# Fitting a helical minibinder to a Hydrocarboniphaga protein

A lone histidine, set in a loop with an arginine close by on either side, marks one end of this binding site. The rest of the site mixes nonpolar and charged side chains on helices, strands and loops. The target is a putative polyhydroxyalkanoic acid system protein from Hydrocarboniphaga, and the binder is a 74-residue chain of two helices joined by a loop.

Target sequence: MADIEVVRAHGRSVAEARQIVDGLIGKLAKEFDLKHAWDGDTLKFERSGLSGQMAITAQDVKISAKLGMLLKPMKGRIEKEILGMLDRKLA

Starting binder: SEEEAIMERIRDEAFEGGKREMAKFAADVRAEVRRSGRDAALTERILDDLTPLGRLLYMEKYMKKKLKELAEQQ

Here is the predicted structure of the unmutated complex.
Amino acid sequence: MADIEVVRAHGRSVAEARQIVDGLIGKLAKEFDLKHAWDGDTLKFERSGLSGQMAITAQDVKISAKLGMLLKPMKGRIEKEILGMLDRKLA
Amino acid sequence: SEEEAIMERIRDEAFEGGKREMAKFAADVRAEVRRSGRDAALTERILDDLTPLGRLLYMEKYMKKKLKELAEQQ
């Protein structure tokens, strides 16, 4: 079961969204030693202490992640302060 | 306890650092998009969606580094 789940509408084609995700993930991967690979329209990512995937559909982007030992105690804070920001985007 | 206080400080530092570093990352991406003519609106939306991931990546890396430094100090 994922520790973090985000679902966000993107309003564009899968191809457009995928291209931008790939570019941005590449930048993050260089900065943070993140392994990543596409499996169809799902980007799988991994490093020590954090892993998950980003699935792109015609309607939305779905991000799920599993937290390791250092991040797990912060799950509530992450949900409230980081994920709460995303929820206000269309409200 | 003293150990709980140290850990809480490290967590606070990681949280604030992640916020700061992802703001820098986002600013750099926006500047690049302005010059390149990429789809700015979609890029900003996806950038916002990736911000949580970037903040988590920073936090884990920061806390792991700090704990290693503490273990090396005797």

All structures and binding changes here are computed predictions, with no laboratory measurement behind them. Every swap is made in the binder, and each mutant is compared with the parent sequence, meaning the best design up to that point.

## 1. p.Val29Ala + p.Asp49Phe

What happens when a valine in helix 1 shrinks and an aspartate in helix 2 turns aromatic?

The pair is expected to help, and this mutant becomes the parent sequence. Asp49 forms a salt bridge with target Arg8, whereas Phe49 lies against that arginine and reaches target Val21, Met54, Val61 and Ile63. Ala29 only grazes target Leu24, which the valine presses against. Covering more nonpolar surface may explain the gain, but neither swap is tested alone.

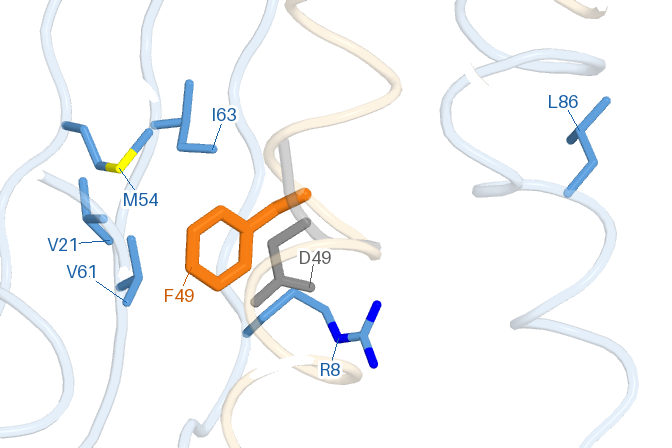
Binder p.Asp49Phe (old side chain gray, new orange) is shown with target Arg8, Val21, Met54, Val61 and Ile63 (blue). The close-ups each come from a single predicted structure, whose polar contacts are dashed; the text counts only contacts that most of the models share.

## 2. p.Arg45Ile

Does it matter if an arginine early in helix 2 becomes isoleucine?

The swap is predicted to be harmless but no improvement, so it is not kept. Arg45 hydrogen-bonds to the backbone of target His10 while sitting near the like charge of target Arg12. Ile45 rests against target Arg8 and His10. Losing the bond and relieving the repulsion may roughly cancel.

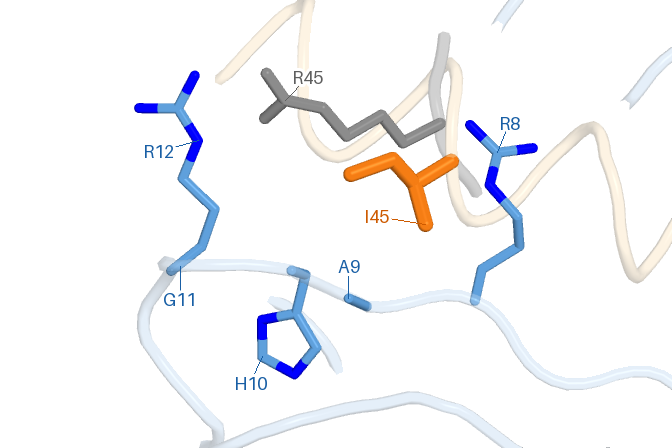
Binder p.Arg45Ile appears beside target Arg8, His10 and Arg12.

## 3. p.Glu21Phe + p.Met63Gln

How does a ring in helix 1 fare alongside an amide late in helix 2?

This mutant scores about level with the parent sequence, which stays. Phe21 replaces a like-charge pairing with target Glu31 by packing against Glu31 and Phe32. Gln63 loses methionine's contact with target Met74, but stays against target Leu70 and hydrogen-bonds to its backbone. Binder Met22 meanwhile leaves target Leu28 and Phe32, possibly offsetting the gains.

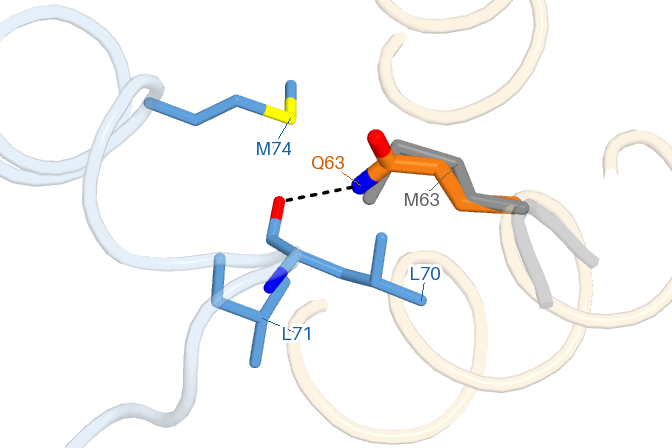
Binder p.Met63Gln is drawn with target Leu70, Leu71 and Met74.

## 4. p.Glu21Phe

What does the same phenylalanine do alone?

It makes no clear difference in silico and is set aside. The ring again meets target Glu31 and Phe32, while binder Met22 loses Phe32, so one contact may simply replace another. Comparison with mutant 3 also suggests that glutamine at binder position 63 costs little.

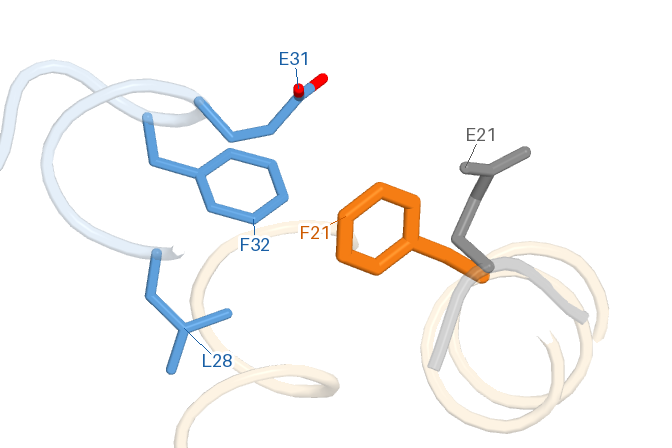
Binder p.Glu21Phe is shown near target Leu28, Glu31 and Phe32.

## 5. p.Ile46Leu + p.Leu56Ala

What follows from reshaping one nonpolar side chain of helix 2 and shortening another?

The combination is expected to hurt and is dropped. Leu46 keeps isoleucine's target partners, Ala17, Ile20 and Val21. Ala56 scarcely reaches target Leu50 and Ile78, both of which the leucine packs against. A gap at binder position 56 is a plausible cause, although altered branching at 46 could contribute.

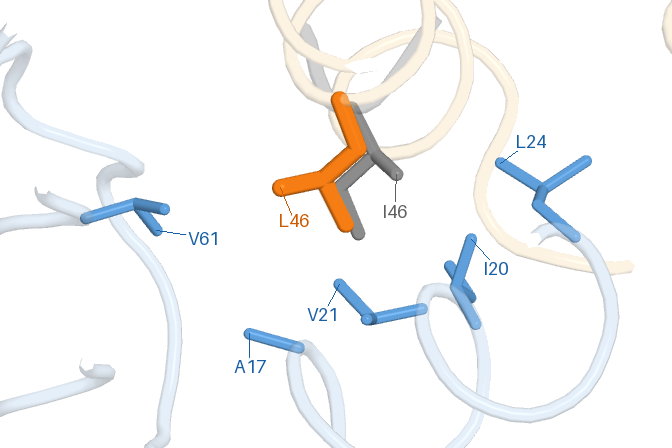
Binder p.Ile46Leu appears with target Ala17, Ile20, Val21 and Leu24.

## 6. p.Glu8Asp + p.Thr43Val + p.Ile46Phe

How does a shorter acid in helix 1 combine with valine and phenylalanine early in helix 2?

The mutant scores below the parent sequence and is discarded. Asp8 and Val43 lose faint contacts with target Arg77 and Ile20, respectively. Phe46 keeps isoleucine's partners and adds target His10 and Val61. The contacts give no clear explanation, though the ring may fit awkwardly despite touching more.

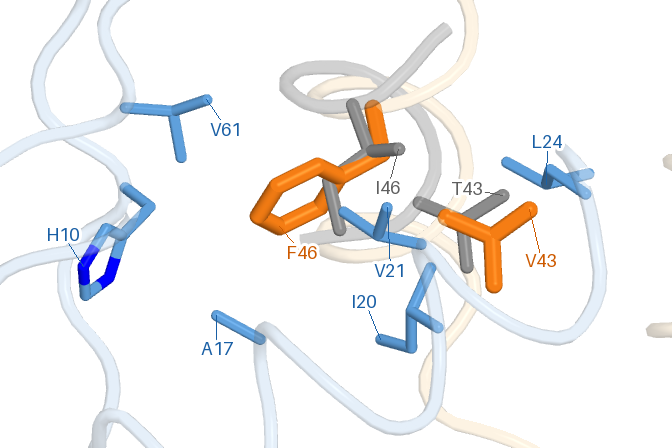
Binder p.Ile46Phe + p.Thr43Val is drawn with target His10, Ala17, Ile20, Val21 and Val61.

## 7. p.Leu56Phe + p.Met59Lys

What if the middle of helix 2 receives a ring and a positive charge?

This is predicted to be very harmful, and neither swap is kept. The binder shifts on the target. Phe56 meets target Leu71 instead of Leu50 and Ile78. Lys59 exchanges methionine's packing against target Leu71 and Met74 for a place near the positive target Lys75. Binder Asp12 also loses its salt bridge to target Arg77. Bulk, charge or both probably disrupt this nonpolar patch.

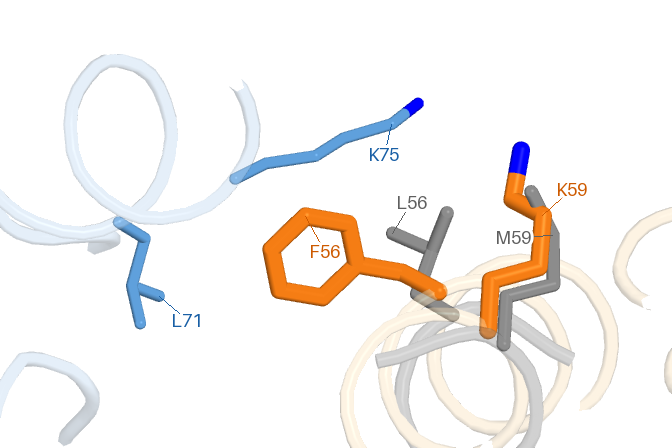
Binder p.Leu56Phe + p.Met59Lys is shown with target Leu71 and Lys75, with the old binder overlaid on the new pose.

## 8. p.Glu8Ile + p.Arg45Lys + p.Leu53Val

What comes of removing a helix 1 charge while making two conservative swaps in helix 2?

The mutant underperforms in silico, leaving the parent sequence in place. Ile8 has no lasting target partner, and Lys45 touches target His10 without arginine's backbone hydrogen bond. Val53 keeps target Phe45 and adds Ile63. In helix 1, binder Met22 parts from target Leu28 and Phe32, and binder Phe25 from target Leu24. That loosening may matter, but cannot be traced to one swap.

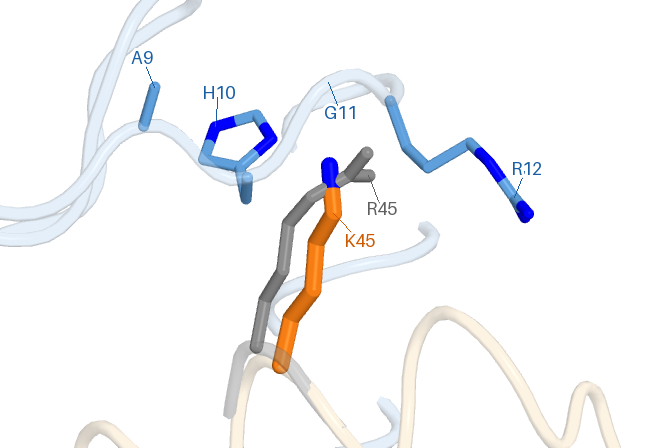
Binder p.Arg45Lys appears beside target Ala9, His10, Gly11 and Arg12.

## 9. p.Leu42Glu + p.Lys61Tyr

How does helix 2 respond to an acid near its start and a tyrosine farther along?

It is expected to hurt badly, so both swaps are left behind. Leu42 nestles among target His10, Arg12, Glu16 and Ile20, of which Glu42 retains only Arg12 and Ile20. Tyr61 leans on target Phe32 but gives up lysine's hydrogen bond to the target Glu31 backbone. Shielding a carboxylate from water near target Glu16 may be costly, as may the missing bond.

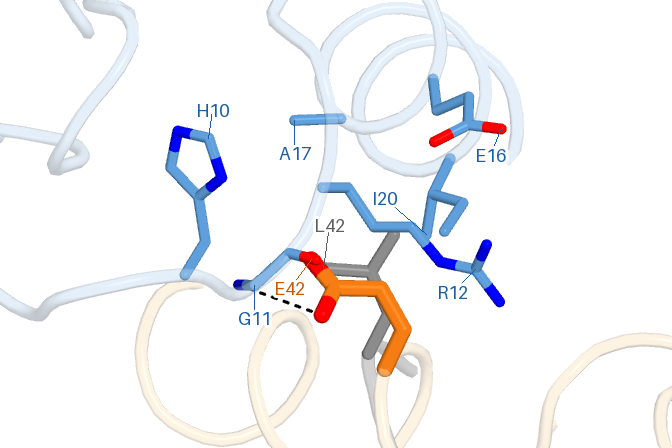
Binder p.Leu42Glu is drawn with target His10, Arg12, Glu16 and Ile20.

## 10. p.Arg45Ile + p.Phe49Ala + p.Glu60Leu

What happens when helix 2 trades two charges and its recently added ring for aliphatic side chains?

The mutant outperforms the parent sequence in silico, and all three swaps carry forward. Leu60 gives up glutamate's salt bridge to target Arg47 but packs against that residue, keeps target Gly49 and Leu71, and adds Leu50 and Leu70. Ile45 stays on target His10, while Ala49 retains only target Arg8.

Since p.Arg45Ile alone is neutral in mutant 2, the leucine cluster around binder position 60 is an appealing, unproven explanation. The ring at 49 is evidently dispensable in this combination.

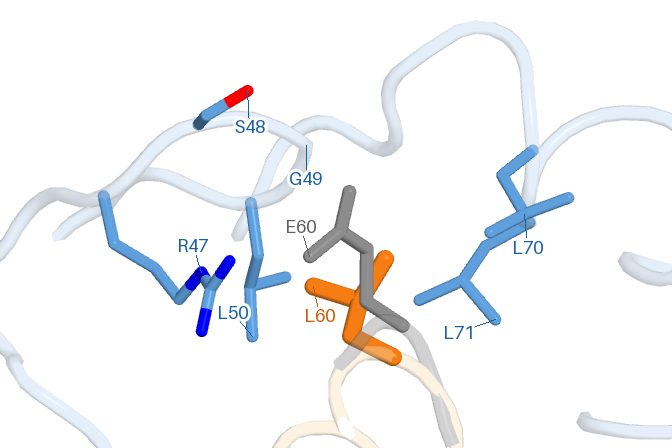
Binder p.Glu60Leu is shown among target Arg47, Gly49, Leu50, Leu70 and Leu71.

## 11. p.Arg11Leu

What is the effect of turning an arginine in helix 1 into leucine?

The swap is predicted to be harmful and is not retained. Both side chains lie against target Met74, so that contact does not explain it. Elsewhere some packing is gained, but binder Phe15 loses target Met74 and binder Leu56 loses target Leu50. Arginine's long, flexible chain may better support the surrounding fit.

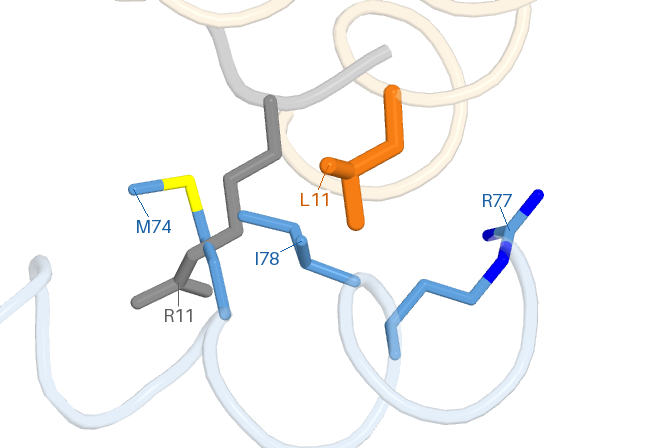
Binder p.Arg11Leu appears with target Met74, Arg77 and Ile78.

## 12. p.Asp39Thr + p.Met63Asp

What if the loop loses an aspartate and helix 2 gains one?

The result scores far below the parent sequence and is dropped. Asp39 makes a salt bridge to target Arg12 and a backbone hydrogen bond to target Glu16, while Thr39 merely brushes both. Asp63 loses methionine's hold on target Leu70 and Met74, nonpolar partners that offer a carboxylate little. Either loss could account for the decline.

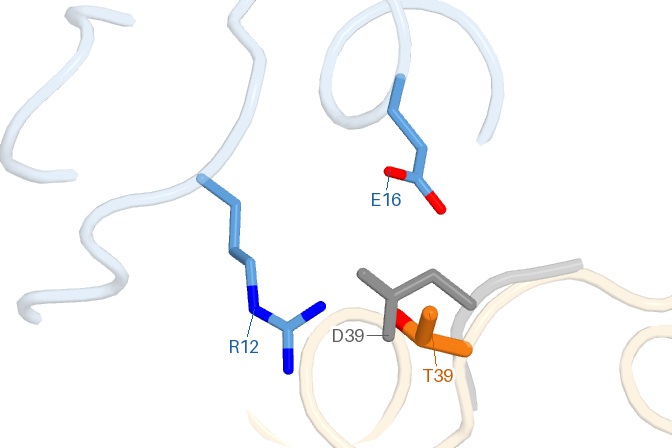
Binder p.Asp39Thr is drawn beside target Arg12 and Glu16.

## 13. p.Glu21Phe

How does this helix 1 swap behave in the current parent sequence?

Here it is predicted to be helpful, and it is adopted. Glu21 now has no stable target contact, and Phe21 adds packing against target Glu31 and Phe32. Binder Met22 has already lost Phe32 in mutant 10, so the ring may now fill a vacancy instead of displacing a neighbor. A swap's predicted value can depend on the sequence around it.

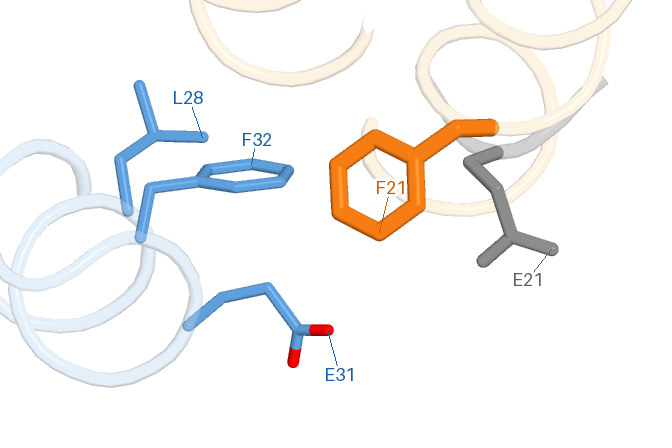
Binder p.Glu21Phe appears alongside target Leu28, Glu31 and Phe32.

## 14. p.Phe21Glu + p.Leu60Ser + p.Met63Asp

What follows when three nonpolar positions across both helices become polar?

The mutant underperforms by a wide margin in silico, and the parent sequence stands. Glu21 loses target Glu31 and Phe32, and Asp63 loses target Leu70. Ser60 keeps target Leu71 but no longer reaches Arg47, Gly49 or Leu70. Undoing the previous swap probably explains some of the fall, and uncovering the target's leucines may add to it.

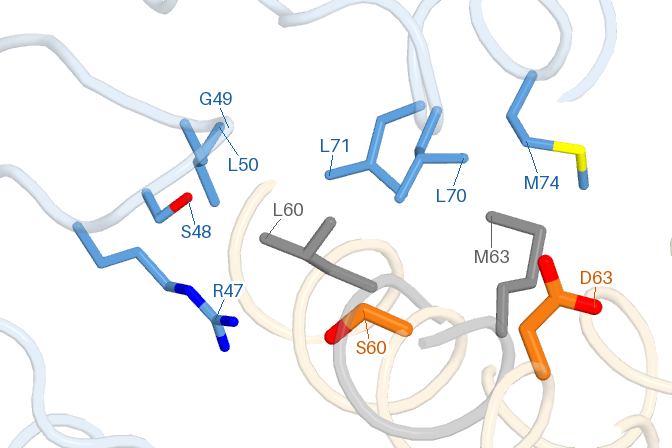
Binder p.Leu60Ser + p.Met63Asp is shown with target Arg47, Gly49, Leu70, Leu71 and Met74.

## 15. p.Arg38Phe + p.Thr43Val + p.Met63Gln

How does a ring in the loop fare with valine and glutamine in helix 2?

The set is predicted to be harmless, without enough benefit to be kept. Phe38 exchanges arginine's hydrogen bond to target Gln19 for packing against Glu16, Gln19 and Ile20. Val43 sits more closely on target Ile20, and Gln63 replaces packing against target Leu70 with a bond to its backbone. These trades may balance out.

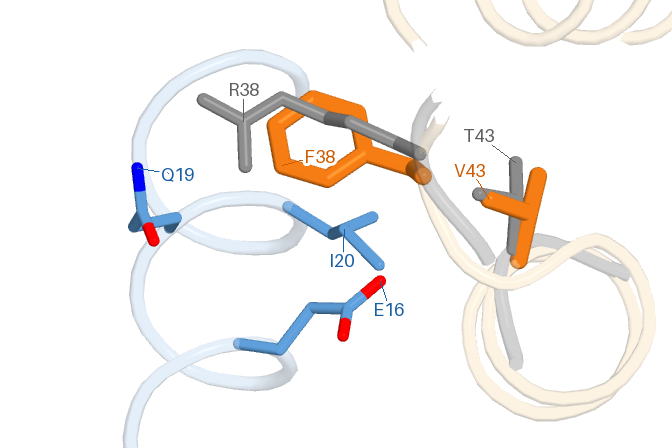
Binder p.Arg38Phe + p.Thr43Val is drawn with target Glu16, Gln19 and Ile20.

## 16. p.Ile46Thr + p.Leu50Trp + p.Met63Asn

What happens when helix 2 takes on a tryptophan and two small polar residues?

The combination is expected to hurt greatly and is rejected. Trp50 leaves target Leu24, keeps Ile25 and Met54, and adds Leu28, Leu43, Phe45 and Ile63. Thr46 loses target Ala17 and brings a hydroxyl among Ile20, Val21 and Leu24. Asn63 only skims target Leu70 and Met74. Crowding, a buried polar group and lost packing are all possible causes.

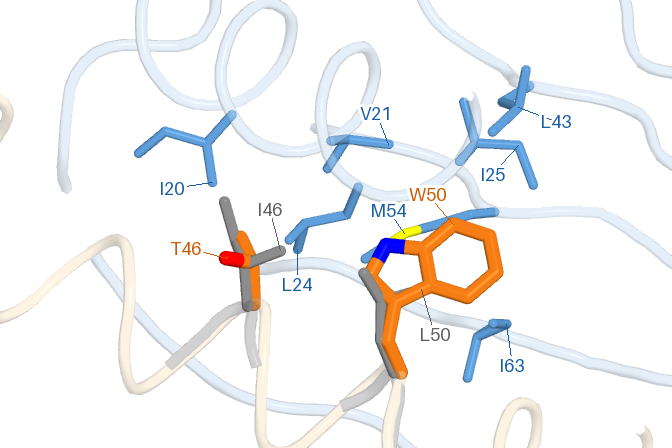
Binder p.Leu50Trp + p.Ile46Thr appears among target Ile20, Val21, Leu24, Ile25, Leu43, Met54 and Ile63.

## The resulting design

Mutant 13 is the best overall and scores far above the starting binder in silico. It differs from the start by p.Glu21Phe + p.Val29Ala + p.Arg45Ile + p.Asp49Ala + p.Glu60Leu.

Final binder: SEEEAIMERIRDEAFEGGKRFMAKFAADARAEVRRSGRDAALTEIILDALTPLGRLLYMLKYMKKKLKELAEQQ

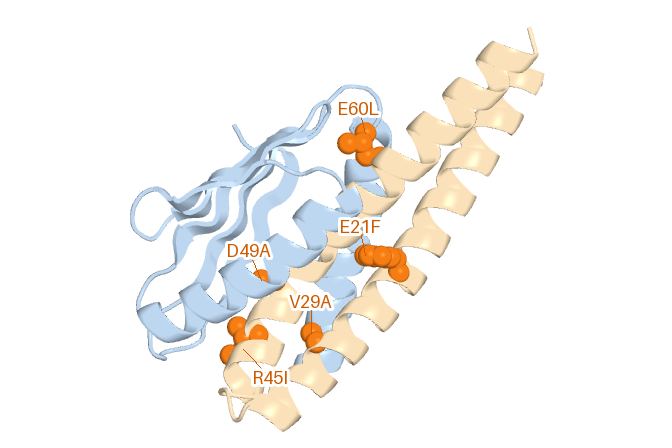
The final complex shows the target in pale blue and the binder in pale orange, with side chains that differ from the start as orange spheres.

## What this target wants

The predictions favor a stripe of medium-sized nonpolar side chains along binder helix 2. Binder Leu42 and Ile46 cover target Ala17 and Ile20, binder Leu50 meets target Leu24, Ile25 and Met54, and binder Leu53 meets target Phe45. Farther along, binder Leu56, Met59 and Leu60 share the patch formed by target Leu70, Leu71, Met74 and Ile78. Binder position 63 accepts methionine or glutamine, both long enough to reach target Leu70.

In helix 1, single swaps favor arginine over leucine at position 11 and, in the later sequence, phenylalanine at 21 against target Phe32. Modelled salt bridges border the nonpolar core, including binder Asp12 to target Arg77 and binder Asp39 to target Arg12.

The warnings are less certain because they come from combined swaps. The predictions disfavor mutants with aromatic bulk at binder positions 46, 50 or 56, alanine at 56, charge at 42 or 59, or short polar side chains at 46, 60 or 63.